User: The target is a TrpR-like protein, YerC/YecD, from Eubacteriales.

Target sequence: MTNIRNESIDLLFNTIMDLSSVDEFYDFFTDVCTVKELQDMAQRLQIAIMLDKGISYQNITKETGVSAATIGRVSRCLNYGSGGYRSVIDRMKNKTDR

Starting binder: MPYSPEAYKSLKGEDQLELVREFAEYIRENPDSPELREQVVEMFNVVDDDGPPYMVQGYEDLTNDELADMLEEFGEEAVQ

In silico complex, binder last:
């Protein structure tokens, strides 16, 4: 597993942690990312949520248009990655199931 | 077995993609087995090696056709 930690990535994440509204996130990420890059990140989160719900690859493809390879990459991260998807998804469930 | 991680690593570019396509066809034409699935996952890990490892667990519900499709897409992306 490659460790990507460095000072510039730390600065990026600490900067993001200081954003305090959806509007600020839109402003910052619109400047930093292309539209395509931001859409791709949002799509990966959608796929992870769908996988967690047990939705099949066929139905994910039908609903989103993404390839089996993209779904597989998200699936390995969800199941065997750093826990980032799992943590966020569990937090979403706790908000909804209160 | 001619479709090994060593065979893949010994090739470049379009030759790697050809090997991947041949293995994908082999996967579609052969019975599902634990041995085949281990071989497929080994190839996933050498063809798409920038991330956490693929494991046989997590893909048990996929058919041979779906595994072959994934392998081909990984191979196509790797040569772009």
């Amino acid at each position: 597993m490659t460790n990507i930690r460095n000072e510039s990535i730390d600065l990026l994440f600490n900067t993001i942690m200081d954003l305090s509204s959806v509007d600020e996130f839109y402003d910052f990420f619109t400047d930093v990312c292309t539209v395509k890059e931001l859409q791709d990140m949002a799509q990966r989160l959608q796929i992870a949520i769908m996988l967690d719900k047990g939705i099949s690859y066929q139905n994910i493809t039908k609903e989103t248009g993404v390839s089996a390879a993209t779904i597989g990459r998200v699936s390995r991260c969800l199941n065997y990655g750093s826990g980032g998807y799992r943590s966020v998804i569990d937090r979403m469930k706790n908000k909804t199931d209160r | 077995m001619p479709y090994s991680p060593e065979a893949y690593k010994s090739l470049k570019g379009e030759d790697q993609l050809e090997l991947v396509r041949e293995f994908a066809e082999y996967i579609r034409e052969n019975p599902d087995s634990p041995e085949l699935r281990e071989q497929v996952v080994e190839m996933f890990n050498v063809v798409d090696d920038d991330g956490p490892p693929y494991m046989v667990q997590g893909y048990e519900d996929l058919t041979n056709d779906e595994l072959a499709d994934m392998l081909e897409e990984f191979g196509e992306e790797a040569v772009q």

Expert: All structures and binding outcomes here are computational estimates, and none has been measured.

User: The binder's Glu73, in helix 4, packs against the target's Ala69. Is alanine in place of Glu73 favourable for binding?

Expert: It is predicted to be neutral, so the starting design remains the running best. Alanine touches the target's Ala68 and Ala69, and a few contacts shift elsewhere. A short side chain seems sufficient against this small patch.

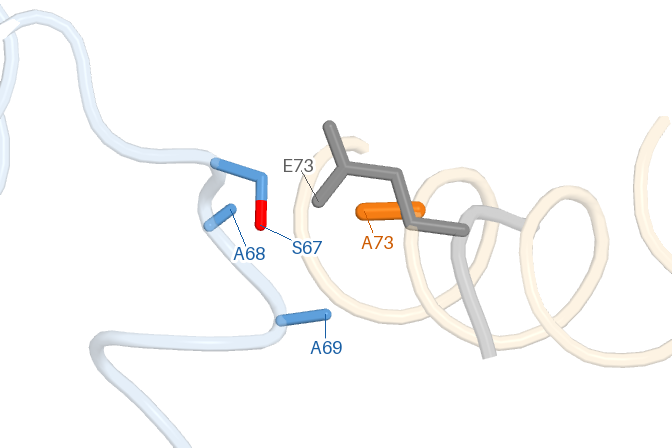
Alanine in place of Glu73 beside the target's Ser67, Ala68 and Ala69, with the old side chain gray, the new one orange and target residues blue. Throughout, dashed lines are the polar contacts of just the one model drawn; a bond that most other predictions lack is treated as absent in the text.

User: Tyr54, in a binder loop, rests on the target's Arg76. Is arginine in place of Tyr54 likely to hurt the interaction?

Expert: Yes, it is predicted to hurt badly, and no reliable bound structure emerges. The change probably replaces useful ring packing with repulsion between two positive charges.

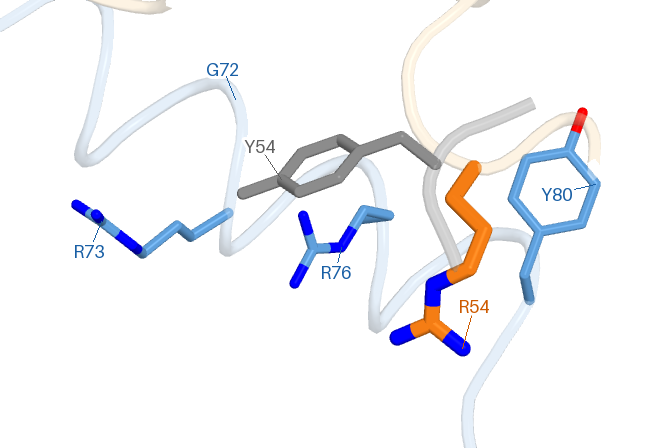
Arginine in place of Tyr54, with the target's Gly72, Arg73, Arg76 and Tyr80.

User: How is binding affected by phenylalanine in place of Tyr54, at that same contact with Arg76?

Expert: Hardly at all in the predictions, so tyrosine stays. Phenylalanine packs against the target's Arg73 and Arg76, suggesting that the ring matters more than the hydroxyl.

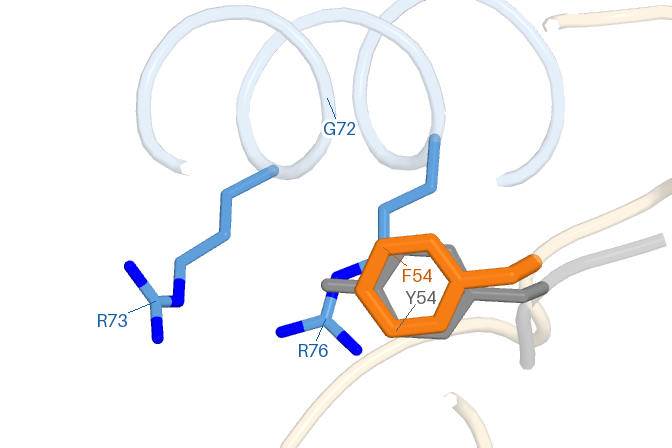
Phenylalanine in place of Tyr54, with the target's Gly72, Arg73 and Arg76.

User: The binder's loop residue Tyr59 hydrogen-bonds to the backbone of the target's Gly72. Does asparagine in place of Tyr59 weaken the hold?

Expert: No, the predicted hold is about the same, and the change is not kept. Asparagine only grazes the target's Tyr57, so the bond to Gly72 appears dispensable.

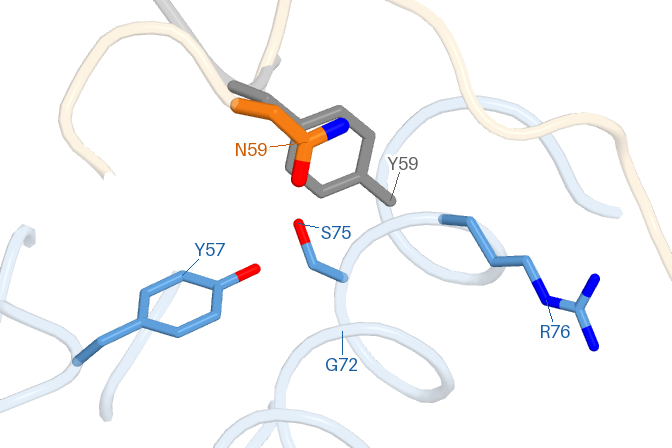
Asparagine in place of Tyr59, with the target's Tyr57, Gly72, Ser75 and Arg76.

User: Glu77, in the binder's helix 4, forms a salt bridge with the target's Arg73. What happens with aspartate in place of Glu77?

Expert: Predicted binding improves, and this becomes the running best. Aspartate makes the same salt bridge, so the contacts alone don't explain the gain. Its shorter side chain may hold the charge in position with less flexibility to lose.

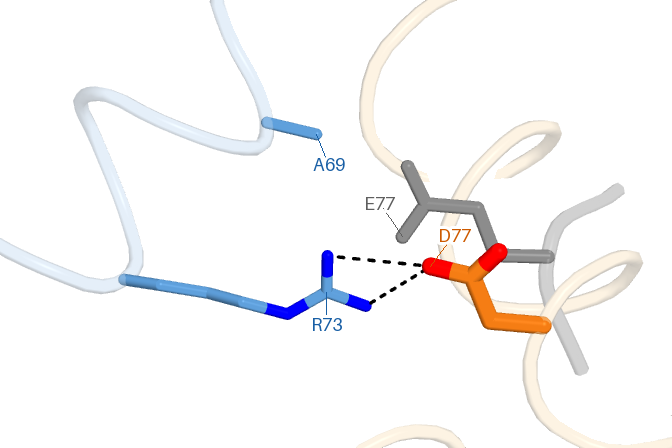
Aspartate in place of Glu77, with the target's Ala69 and Arg73.

User: The binder's loop residue Pro53 only brushes the target's Arg76 and Tyr80. Would threonine in place of Pro53 make a poorer binder?

Expert: Yes, a much poorer one is predicted, with no dependable placement on the target. Such light contacts hardly account for that. Proline restricts the backbone, so it may shape the loop for its neighbours.

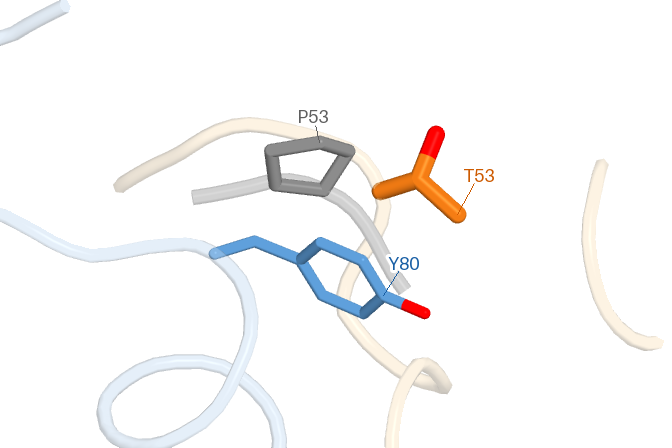
Threonine in place of Pro53, laid onto the earlier design's pose, with the target's Tyr80.

User: Asp48, in the binder's loop, forms salt bridges with the target's Arg73 and Arg76, plus a backbone hydrogen bond to Arg76. Is leucine in place of Asp48 favourable?

Expert: No, it is predicted to be strongly unfavourable, leaving the bound arrangement uncertain. Leucine is similar in size but uncharged, so both arginines presumably lose an important partner.

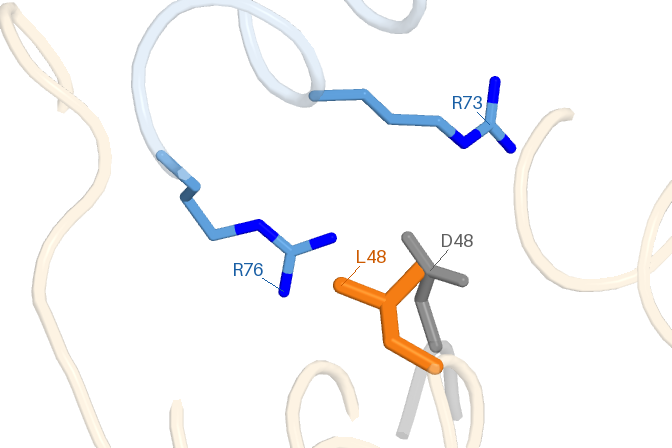
Leucine in place of Asp48, with the target's Arg73 and Arg76.

User: Phe74, in the binder's helix 4, packs against the target's Ala69 and Arg73. Is leucine in place of Phe74 likely to hurt?

Expert: Yes, the predicted interaction is weaker, and phenylalanine stays. Leucine scarcely reaches either residue. It is still hydrophobic, but probably lacks the length and flat face to cover this patch.

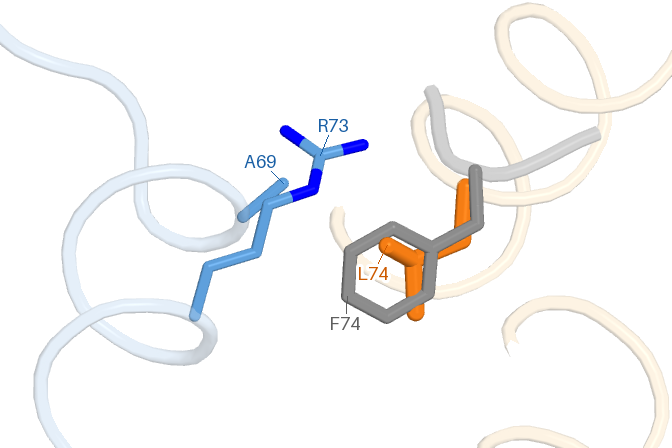
Leucine in place of Phe74, with the target's Ala69 and Arg73.

User: The binder's loop residue Asp61 has no consistent contact with the target. How is binding affected by leucine in place of Asp61?

Expert: Very negatively, according to the predictions, which settle on no convincing complex. No lost contact explains this. Aspartate may support the loop's shape or contribute useful negative charge from a distance.

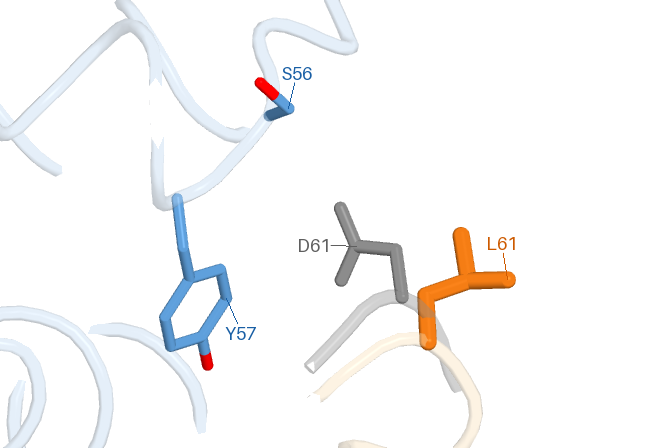
Leucine in place of Asp61, with the target's Ser56 and Tyr57.

User: Back at the binder residue that bridges the target's Arg73 and Arg76, does tyrosine in place of Asp48 weaken the hold?

Expert: Yes, the predicted hold drops sharply, with no trustworthy bound structure. A ring can stack on arginine, but it cannot replace the salt bridges. Together with the leucine trial, this points to a need for negative charge.

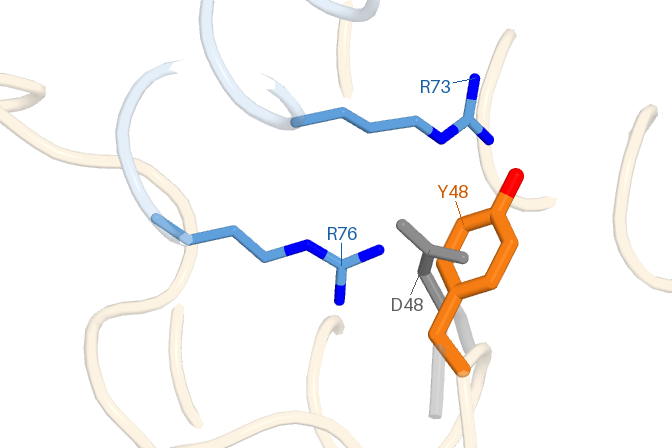
Tyrosine in place of Asp48, laid onto the earlier design's pose, with the target's Arg73 and Arg76.

User: Gly51, in the binder's loop, lightly touches the target's Arg76. What happens with phenylalanine in place of Gly51?

Expert: Predicted binding deteriorates greatly, and the binder finds no clear position. The ring may crowd the target's helix, or the loop may need a bend that glycine makes most easily.

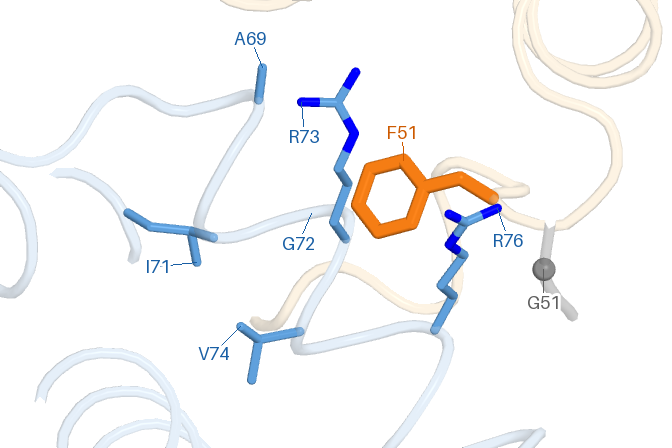
Phenylalanine in place of Gly51, laid onto the earlier design's pose, with the target's Ala69, Ile71, Gly72, Arg73, Val74 and Arg76.

User: Suppose the binder has glutamate in place of Phe74, the ring lying against the target's Ala69 and Arg73. Is it a poorer binder?

Expert: Yes, far poorer in the predictions, with no reliable complex. Although glutamate could pair with arginine, this spot seems to need nonpolar packing, and a charge may be costly to bury beside Ala69.

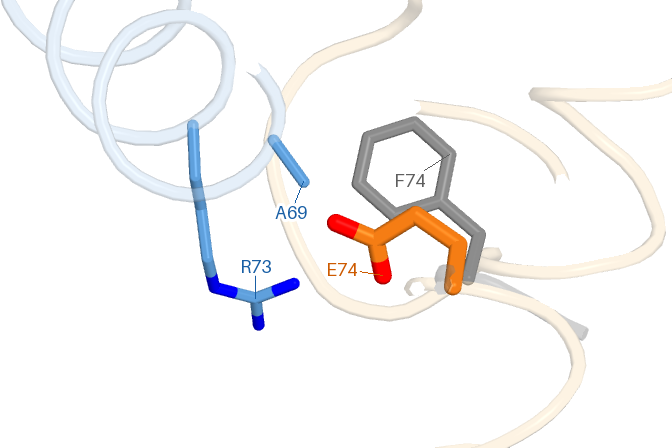
Glutamate in place of Phe74, with the target's Ala69 and Arg73.

User: The binder's loop residue Gly58 skims the target's Tyr57 and Ser75. Is aspartate in place of Gly58 favourable?

Expert: Yes, it is predicted to be highly favourable, and it joins Asp77 in the running best. Aspartate hydrogen-bonds to the target's Tyr80 and packs against it. The binder's Pro53 now also packs on Tyr80 and its Tyr54 on Gly72, while its Tyr59 loses the bond to Gly72. The loop seems to settle more closely around Tyr80, and the added charge may suit this arginine-bearing surface.

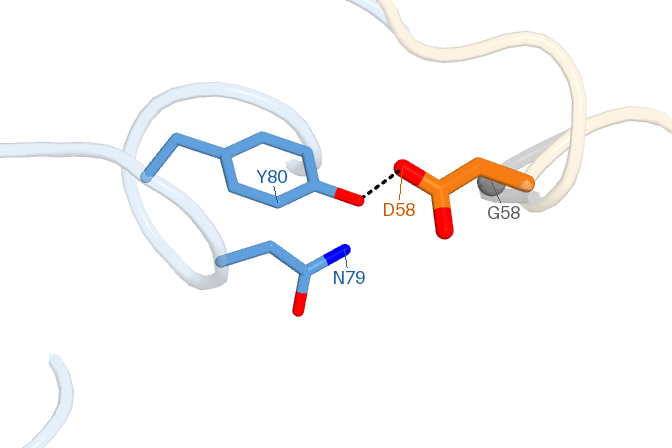
Aspartate in place of Gly58, with the target's Asn79 and Tyr80.

User: Pro34, in the binder's helix 3, makes no lasting contact with the target. Is alanine in place of Pro34 likely to hurt?

Expert: No, the predicted interaction stays about the same, and the running best is unchanged. Alanine makes no lasting contact either, and this position probably has little influence on the binding surface.

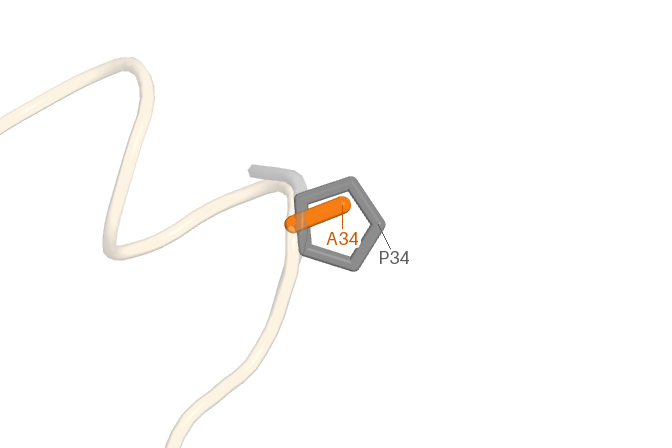
Alanine in place of Pro34, with no target residue close enough to be drawn.

User: How is binding affected by histidine in place of Phe74, again at the packing contact with the target's Ala69 and Arg73?

Expert: Negatively, the predictions say, so it is not kept. Histidine packs against both residues and adds a hydrogen bond to Arg73, while the binder's Tyr54 loses one to Arg76. The new bond apparently cannot compensate for a smaller, more polar ring, consistent with leucine and glutamate also falling short.

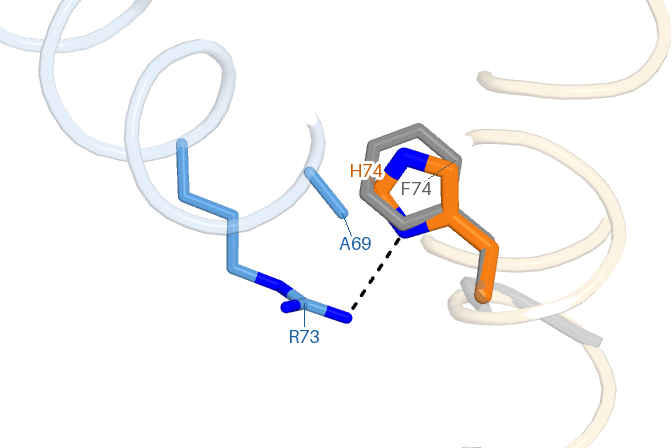
Histidine in place of Phe74, with the target's Ala69 and Arg73.

User: The binder's Asp58 hydrogen-bonds to the target's Tyr80 and packs against it. Does asparagine in place of Asp58 weaken the hold?

Expert: Yes, the predicted hold is much weaker, so aspartate stays. Asparagine makes the same contacts, which leaves the drop unexplained by them. Since the two are nearly the same shape, and uncharged glycine also does much worse, the negative charge is the likely difference.

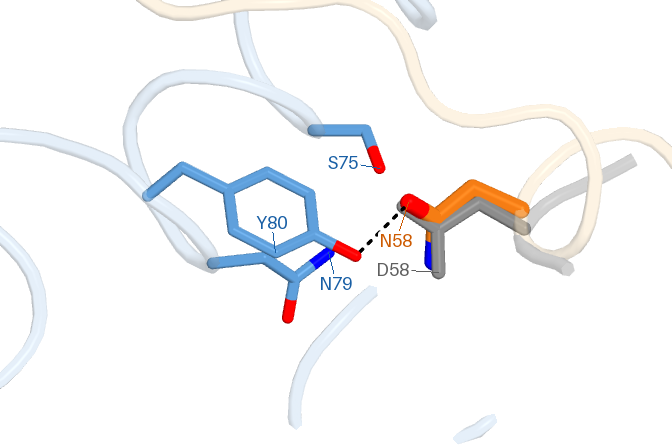
Asparagine in place of Asp58, with the target's Ser75, Asn79 and Tyr80.

User: Pro52, in the binder's loop, packs against the target's Arg76, Cys77, Tyr80 and Gly81, with a backbone hydrogen bond to Arg76. What happens with asparagine in place of Pro52?

Expert: Predicted binding falls steeply. Asparagine keeps the backbone bond and the packing on Arg76 and Tyr80, but loses Cys77 and Gly81. A new salt bridge from the binder's Asp50 to Arg76 does not make up for it. Proline's compact ring probably both fills this niche and stiffens the loop.

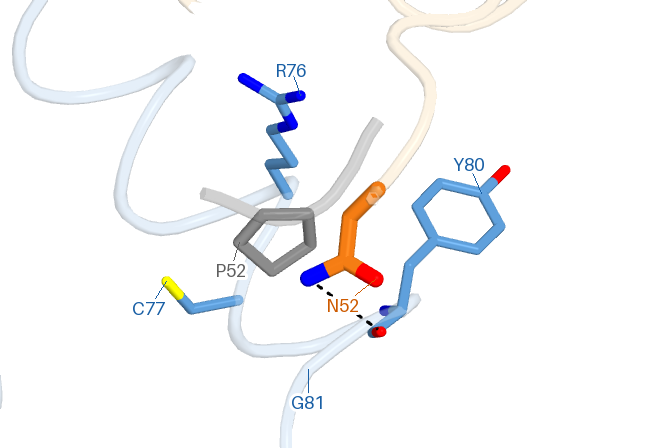
Asparagine in place of Pro52, with the target's Arg76, Cys77, Tyr80 and Gly81.

User: In the running best, the binder's loop residue Asp50 has only glancing contact with the target's Arg76. Would glutamate in place of Asp50 make a poorer binder?

Expert: No, it is predicted to be about as good, and aspartate stays. Glutamate keeps the charge and the faint contact. The binder's Tyr54 loses its hydrogen bond to Arg76, which suggests that this bond matters little.

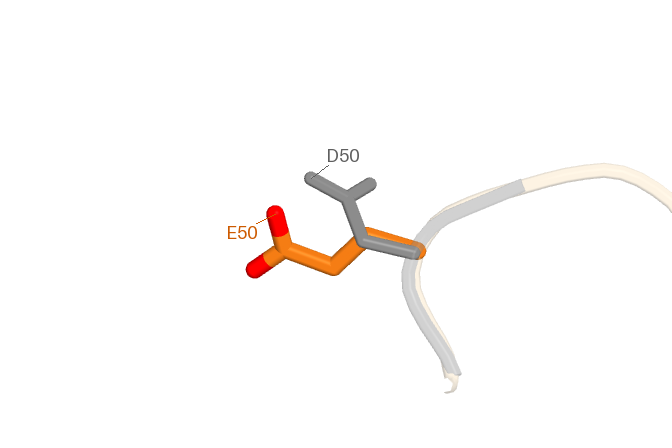
Glutamate in place of Asp50, with no target residue close enough to be drawn.

User: Which design is best overall?

Expert: The one with aspartate in place of both Gly58 and Glu77. It is predicted to bind far better than the starting design, and its interface is modelled with confidence.

Final binder: MPYSPEAYKSLKGEDQLELVREFAEYIRENPDSPELREQVVEMFNVVDDDGPPYMVQDYEDLTNDELADMLEEFGEDAVQ

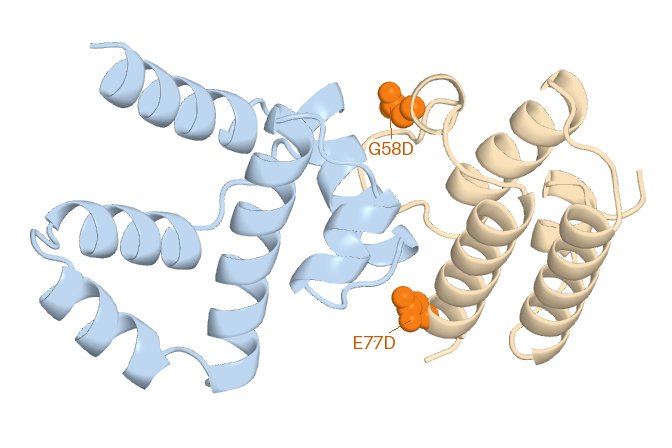
The whole final complex, with the target pale blue, the binder pale orange and the side chains that differ from the start as orange spheres.

User: What does this target want from a binder?

Expert: The predictions favour well-placed negative charges and close ring packing around the target's Arg73, Arg76 and Tyr80. On the binder, that means Asp48 bridging both arginines, Asp77 pairing with Arg73, and Asp58 meeting Tyr80. They also favour Pro52 in the niche by the target's Cys77 and Gly81, tyrosine or phenylalanine at binder position 54 against Arg76, and Phe74 over the target's Ala69 and Arg73.

The binder's Gly51, Pro53 and Asp61 are worth keeping despite their few contacts, possibly because they shape the loop. Its positions 34, 50, 59 and 73 each tolerate the one change tried.

The predictions argue against removing the charge at binder positions 48 or 58, putting a positive charge at 54, adding bulk at 51, replacing the prolines at 52 and 53, or using a smaller or more polar side chain at 74.